# Mutating a minibinder against a teleost S100 protein

The target was Protein S100, from Teleostei: MKGTLSVLQLMMESAIDVLMSKFKVYAGADGSFETLSRDEFGKLVKSELPNFLQNAGDSVAIDELMRSLDKNNDGELSFIEFWQLIGHLARKHGGFNQ

The starting binder was: SNPSEAEAELKVDLAVEAGVLMSEAIYDKLLKTMPKKEARDKIEDHAGPLYVAILLLFKPAGKGDEAAEKFLKAFRKMLKAKQ

Predicted starting complex, target first:
């Protein structure tokens, strides 16, 4: 029981660390490791989550979502904004609404 | 029967279980502080990044899509159980 719970915690930490690691890798492509540009987010999704981009309108939907979440209008996403954006994209693609 | 594949499948099941348990704990807290409709919307916002995180964790093993879909199915089952 206790060993099982510890393994479950480790697996979840690993999953979250992977998402954070991807953020850092793509954000670091232009020398900024703390924020992710709109272009870098698009590259991340295209490379890592290609199934999310199968419809012709998906790039427009991504742009609209990025604009709504980028409150400072600076074209850069913090990790928290990235977290929210990737989640909204997954909800729309994966049909979480039902 | 590949032992390496069986190990990978066990890791997927553990990650899915962990993600759903985390989501359930958060959802239970939200249900204490807001209407059910609002709590459900917020927990689905939380589950989206977990779906992606699990997908990416298992993508190198060729099990990313499978793991993410298992998580989604288990997450939906958890939500239905709390209706």

Structures and outcomes here were computed rather than measured, so every verdict on binding is a prediction.

## Round 1: L to E at position 14, L to V at position 56

Two binder leucines were replaced: L14 in helix 1, which rested on target L8, and L56 in helix 2, which lay against target E48 and L49. The variant ranked far lower than the starting design, which remained the baseline. The model could not place it reliably. A charge beside a hydrophobic residue and a shorter side chain at 56 were both plausible causes.

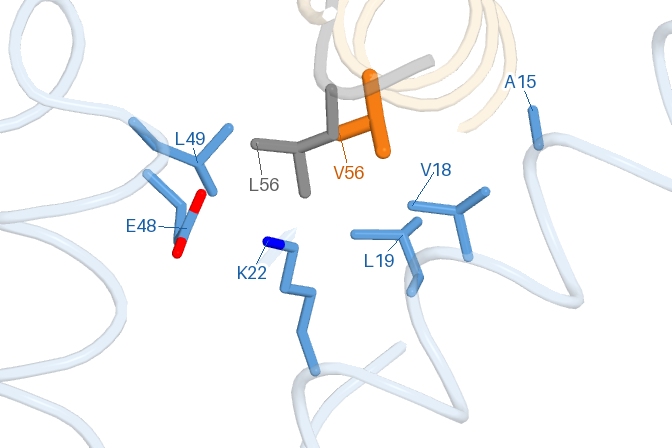
L to V at position 56 near target L19, E48 and L49, with the old side chain gray, the new one orange and target residues blue. Throughout, dashed lines are the polar contacts of just the one model drawn; some don't hold up in repeat predictions, and the text doesn't count them.

## Round 2: Y to S at position 51, L to V at position 56

The same valine was paired with a mutation of binder Y51, whose ring met target F52 and F96. Predicted binding was far worse, again without a trustworthy pose. Suspicion fell on the shared valine, though it was never tested alone, and serine also gave up much hydrophobic surface.

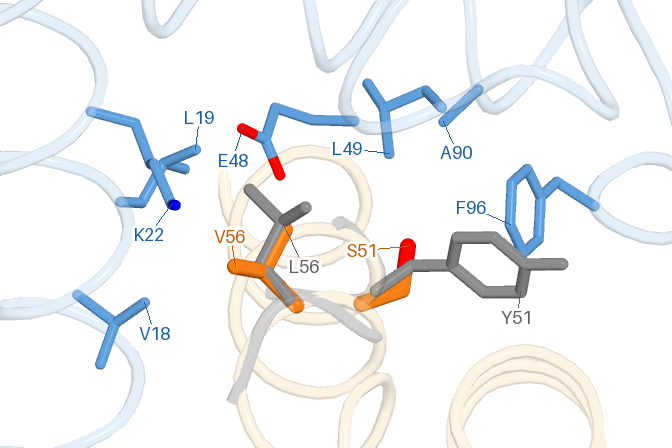
Y to S at position 51 and L to V at position 56, with target E48, L49 and F96.

## Round 3: E to M at position 44

Binder E44, in helix 2, formed a salt bridge with target R91. Methionine ranked higher and became the baseline. It lay against target R91 and F96, probably suiting both the arginine's hydrocarbon stem and the aromatic ring. Elsewhere, binder L50 reached target I16, while binder D65 lost its hydrogen bond to target N51.

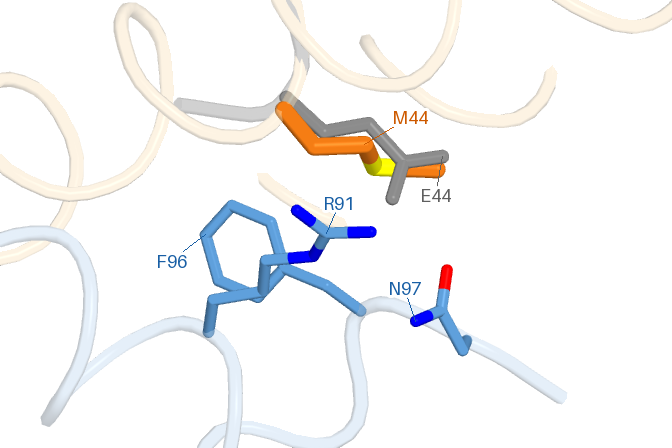
E to M at position 44, beside target R91 and F96.

## Round 4: M to I at position 44, F to Y at position 58

The new methionine was changed along with binder F58, which only grazed target M11. This pair was predicted to bind worse. I44 kept target R91 and F96 and added N97, but Y58 found no lasting partner, and binder E17 and A18 came off target L8. Either isoleucine's branching or the added hydroxyl may have disturbed the fit.

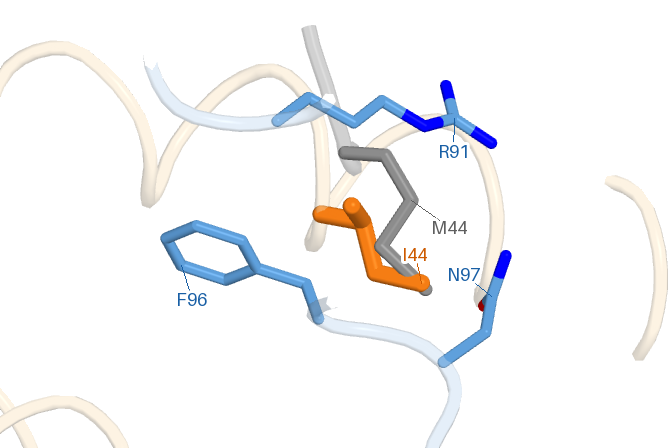
M to I at position 44, with target R91, F96 and N97.

## Round 5: R to Q at position 76

In helix 3, binder R76 hydrogen-bonded to the backbone of target G95 and touched Q98. Glutamine left the ranking about level and was not kept. It merely brushed target G95 and F96, suggesting that the arginine's contacts with this loop contributed little.

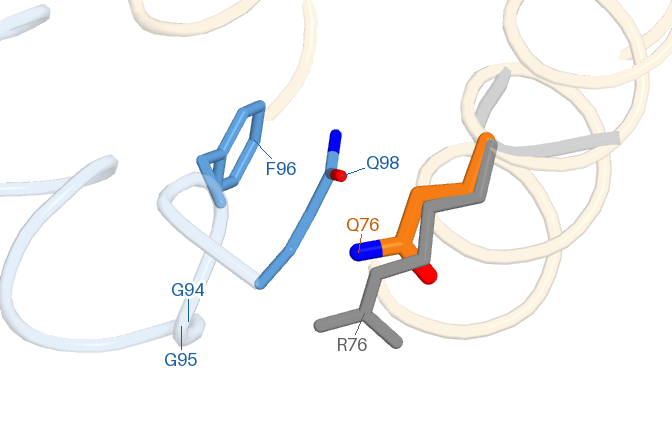
R to Q at position 76, near target G95, F96 and Q98.

## Round 6: P to Q at position 49, K to A at position 59

Binder P49 sat against target W83, I86 and G87. Further along helix 2, K59 held target E48 through a salt bridge and a hydrogen bond to its backbone. By the model, the double mutant was far less likely to bind. No dependable pose emerged. Glutamine may have been too large and polar for the proline's spot, but this round could not separate the mutations.

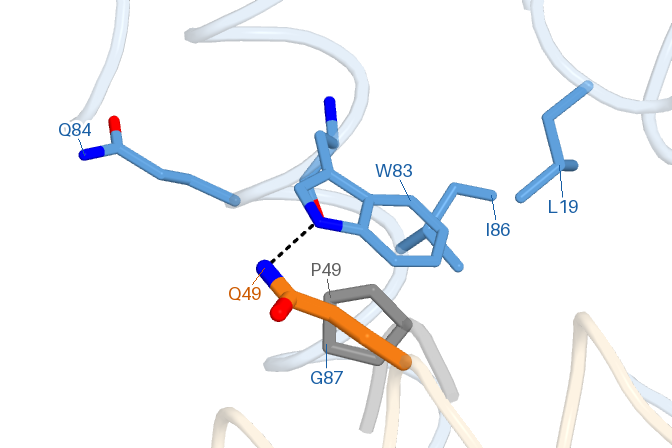
P to Q at position 49, facing target W83, I86 and G87.

## Round 7: G to F at position 48, L to Y at position 57

Both mutations put rings on helix 2, where G48 had skimmed target G87, A90 and F96, and L57 had contacted target S14, A15 and V18. The design ranked far lower. F48 pressed on the glycine's neighbors plus target R91, Y57 added target M11, and binder A47 lost target F96. Despite the added contacts, one or both rings probably crowded the interface.

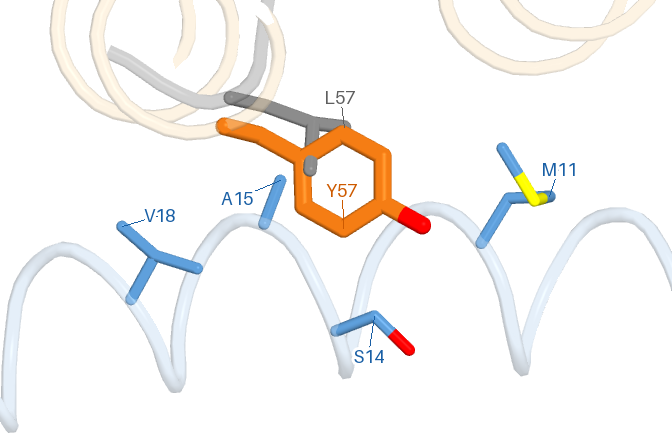
L to Y at position 57, with target M11, S14, A15 and V18.

## Round 8: V to M at position 52

Binder V52, in helix 2, nestled among target L49, F52 and I86. Methionine was predicted to bind worse. It reached the same residues, while binder L50 lost target I16. A compact valine may fill this hydrophobic site better than a long, flexible chain.

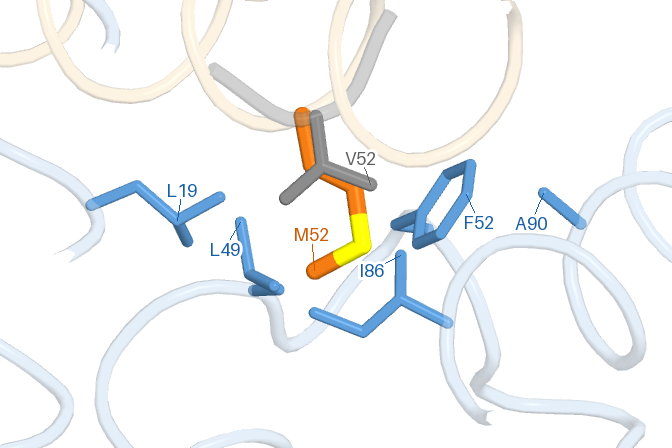
V to M at position 52, among target L49, F52 and I86.

## Round 9: P to G at position 49, Y to L at position 51

Smaller residues replaced binder P49, on target W83, I86 and G87, and binder Y51, on target F52 and F96. Predicted binding hardly changed, and the baseline stayed. G49 made only faint contact, and L51 kept target F52 alone. Apparently neither ring was essential, provided 49 stayed small and 51 hydrophobic.

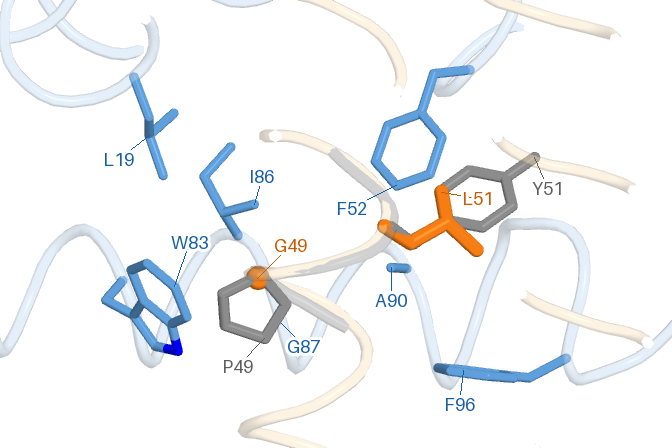
P to G at position 49 and Y to L at position 51, with target F52, W83, I86 and F96.

## Round 10: G to Y at position 19, E to L at position 69

Binder G19 in helix 1 just reached target M12, while E69 in helix 3 had no regular target partner. Together the mutations ranked lower. Y19 lay on target M12 and A15, and L69 stayed out of contact. Other binder residues lost their hold on target L8, A15 and I16, so the tyrosine may have acted as a wedge.

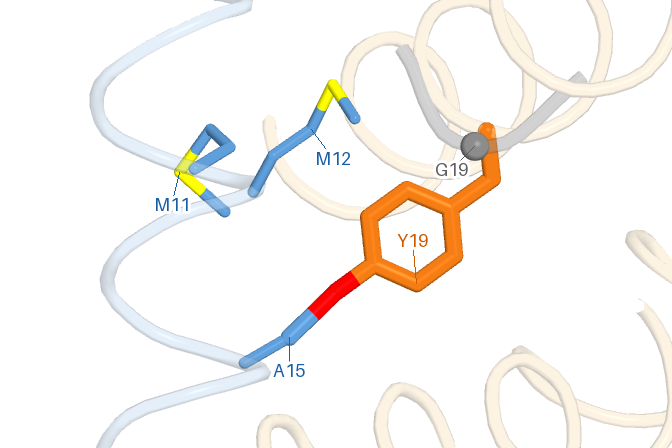
G to Y at position 19, near target M12 and A15.

## Round 11: K to A at position 11, D to K at position 65

Binder K11 in helix 1 lightly touched target M11, as D65 in helix 3 did target N51. The model judged the variant less likely to bind. A11 still grazed M11, and K65 made no consistent contact. These small contact changes did not explain the drop.

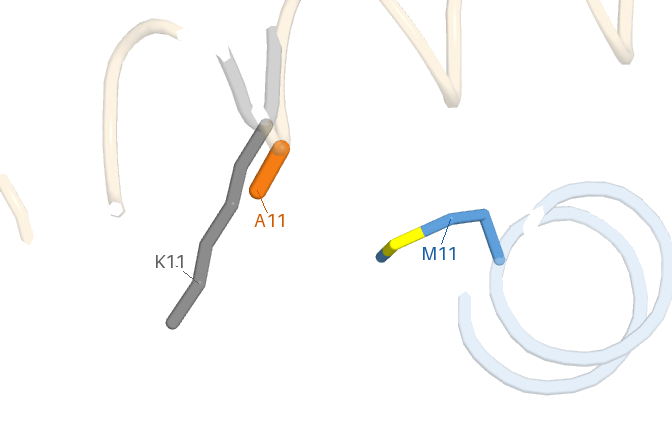
K to A at position 11, beside target M11.

## Round 12: K to A at position 59, L to K at position 72

Binder K59, the partner of target E48, was mutated together with helix 3's L72, which leaned on target F96. The result ranked about the same and was not adopted. A59 lost E48, whereas K72 kept F96 and hydrogen-bonded to the backbone of target G94. Binder R76 also bonded to the backbone of target Q98. Either the salt bridge was dispensable or the new bonds offset its loss.

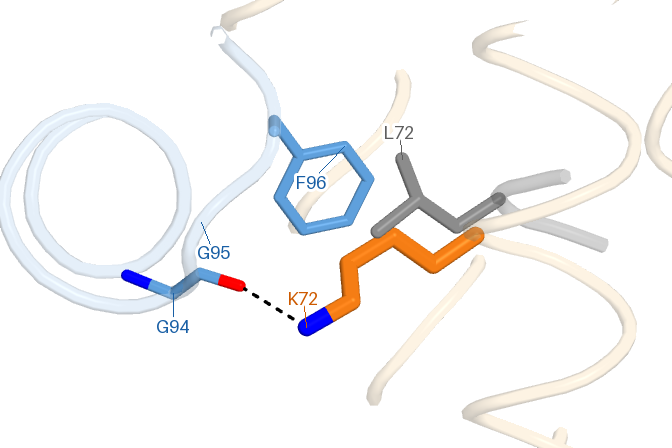
L to K at position 72, with target G94, G95 and F96.

## Round 13: M to Y at position 44

Tyrosine took the place of the binder methionine lying across target R91 and F96. It was predicted to bind about equally well, so methionine stayed. Y44 retained both contacts and added a hydrogen bond to the F96 backbone. Covering these residues seemed to matter more than the extra bond.

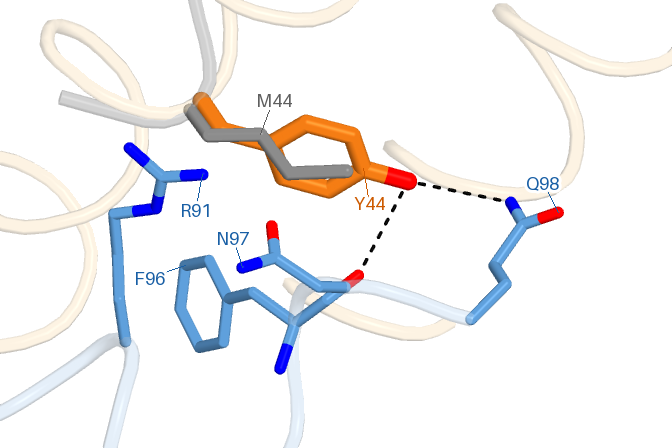
M to Y at position 44, next to target R91 and F96.

## Round 14: K to E at position 59

This mutation reversed the charge of the binder lysine paired with target E48. The ranking fell. E59 had no stable contact with the target. Since alanine had been tolerated in round 12, albeit with a second mutation, repulsion between the glutamates was a likelier cause than the missing bridge alone.

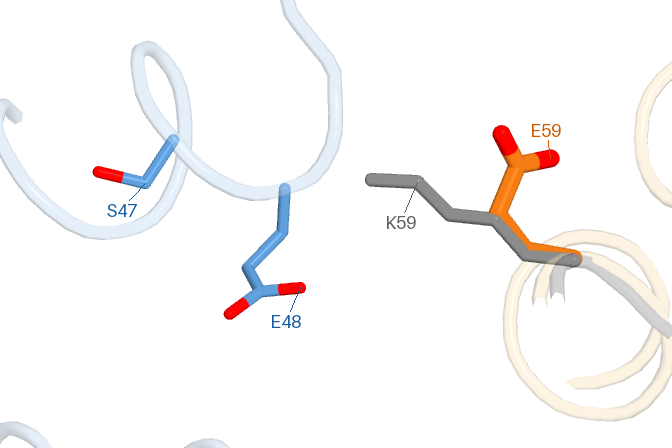
K to E at position 59, near target S47 and E48.

## Round 15: R to L at position 76

Binder R76, which reached target G95 and Q98, was next given a hydrophobic replacement. By the model, binding was about as likely as before, and the baseline was retained. L76 did not engage the target, supporting the inference that this position carried little of the interface.

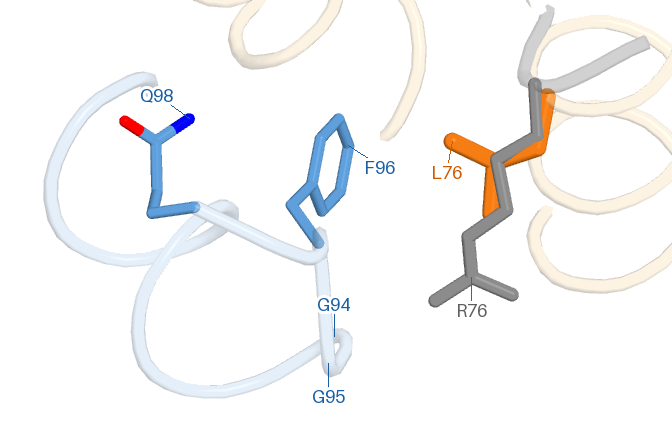
R to L at position 76, with target G95, F96 and Q98.

## Round 16: A to L at position 15

Binder A15, in helix 1, rested against target M11. With leucine there, the design ranked lower. L15 touched target M11 and M12, but binder E17 lost target L8 and binder L50 lost target I16. As at position 19, extra bulk may have held the helices apart.

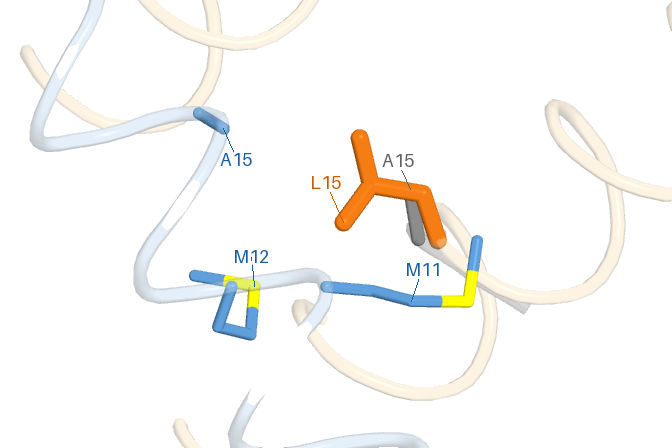
A to L at position 15, facing target M11 and M12.

## Round 17: A to G at position 18, L to F at position 55

Binder A18 in helix 1 contacted target L8 and M12, and L55 in helix 2 contacted target L49. The pair was predicted to bind better, and both mutations entered the baseline. G18 only skimmed the alanine's partners, F55 kept L49, and binder L14 settled onto target V7 and L8. Glycine may have let helix 1 sit closer, or phenylalanine may have covered L49 more fully. Neither was tested alone.

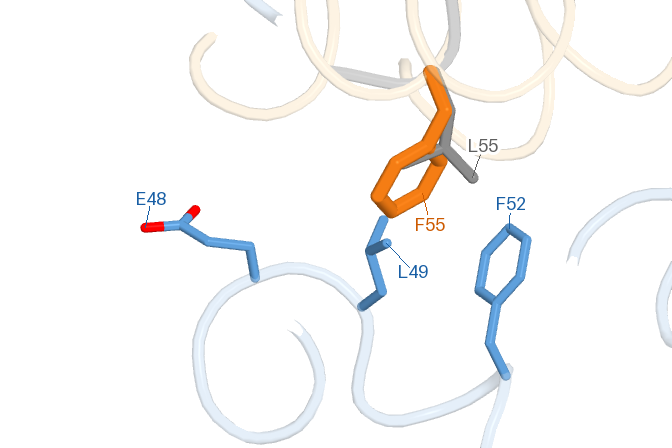
L to F at position 55, with target E48, L49 and F52.

## Round 18: G to S at position 18, L to A at position 50

The new glycine, close to target L8 and M12, was changed along with helix 2's L50, which lay on target M12 and I16. This variant ranked far below the baseline. S18 touched target L8 and hydrogen-bonded to its backbone, but A50 scarcely reached M12, and binder L14 lost target V7. Lost hydrophobic packing at 50, crowding at 18, or both could have been responsible.

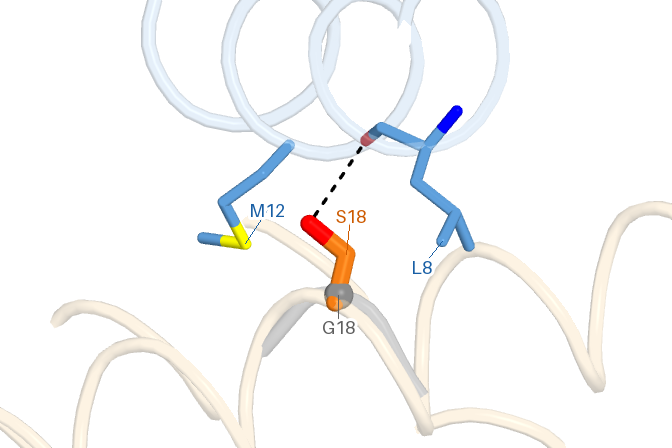
G to S at position 18, beside target L8 and M12.

## Round 19: A to G at position 47, L to K at position 57

In helix 2, binder A47 touched target F96, and binder L57 touched target S14 and A15. The model rated the pair more likely to bind, and both were kept. K57 preserved the leucine's contacts and hydrogen-bonded to S14, plausibly suiting a partly polar site. G47 had little contact with target F96, which binder F71 now reached, and binder L14 gained target M11. The benefit could have come from either mutation.

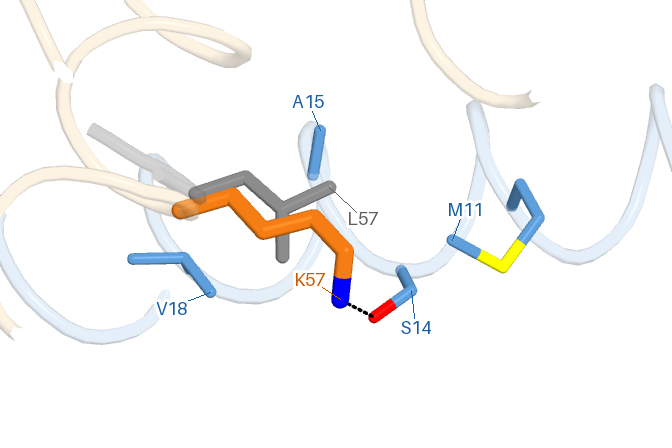
L to K at position 57, near target S14 and A15.

## The final design and what the target wants

The round 19 design was the best overall and ranked far higher than the start. It carried A to G at positions 18 and 47, E to M at position 44, L to F at position 55 and L to K at position 57.

Its sequence was: SNPSEAEAELKVDLAVEGGVLMSEAIYDKLLKTMPKKEARDKIMDHGGPLYVAIFLKFKPAGKGDEAAEKFLKAFRKMLKAKQ

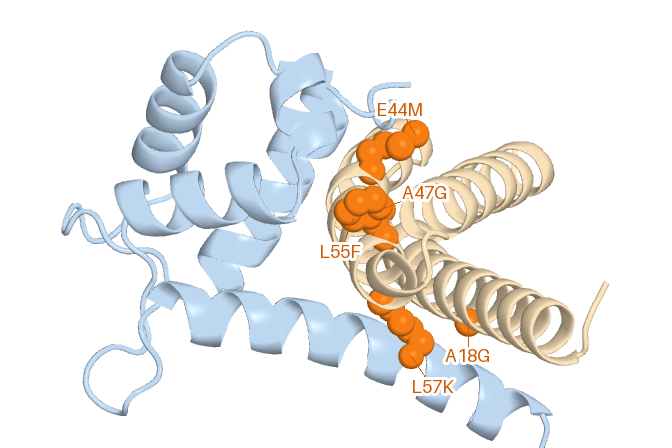
The whole final complex, with the target pale blue, the binder pale orange and side chains that differ from the start as orange spheres.

The predictions favored a hydrophobic face on binder helix 2: leucine at 50 for target M12 and I16, tyrosine or leucine at 51 for target F52, and V52, F55 and L56 around target L49. At binder position 44, methionine or tyrosine suited target R91 and F96 better than glutamate. The best design also had lysines at 57 and 59, facing target S14 and E48, while position 76 was permissive.

Small residues were favored at binder positions 15, 18, 19, 47, 48 and 49, although most of that evidence came from paired mutations. The predictions argued against bulk at those sites, methionine at 52 and a negative charge at 59, and less certainly against a charge at 14 or much smaller side chains at 50 and 51, or valine at 56. Added contacts alone did not reliably improve predicted binding, especially when existing ones were lost.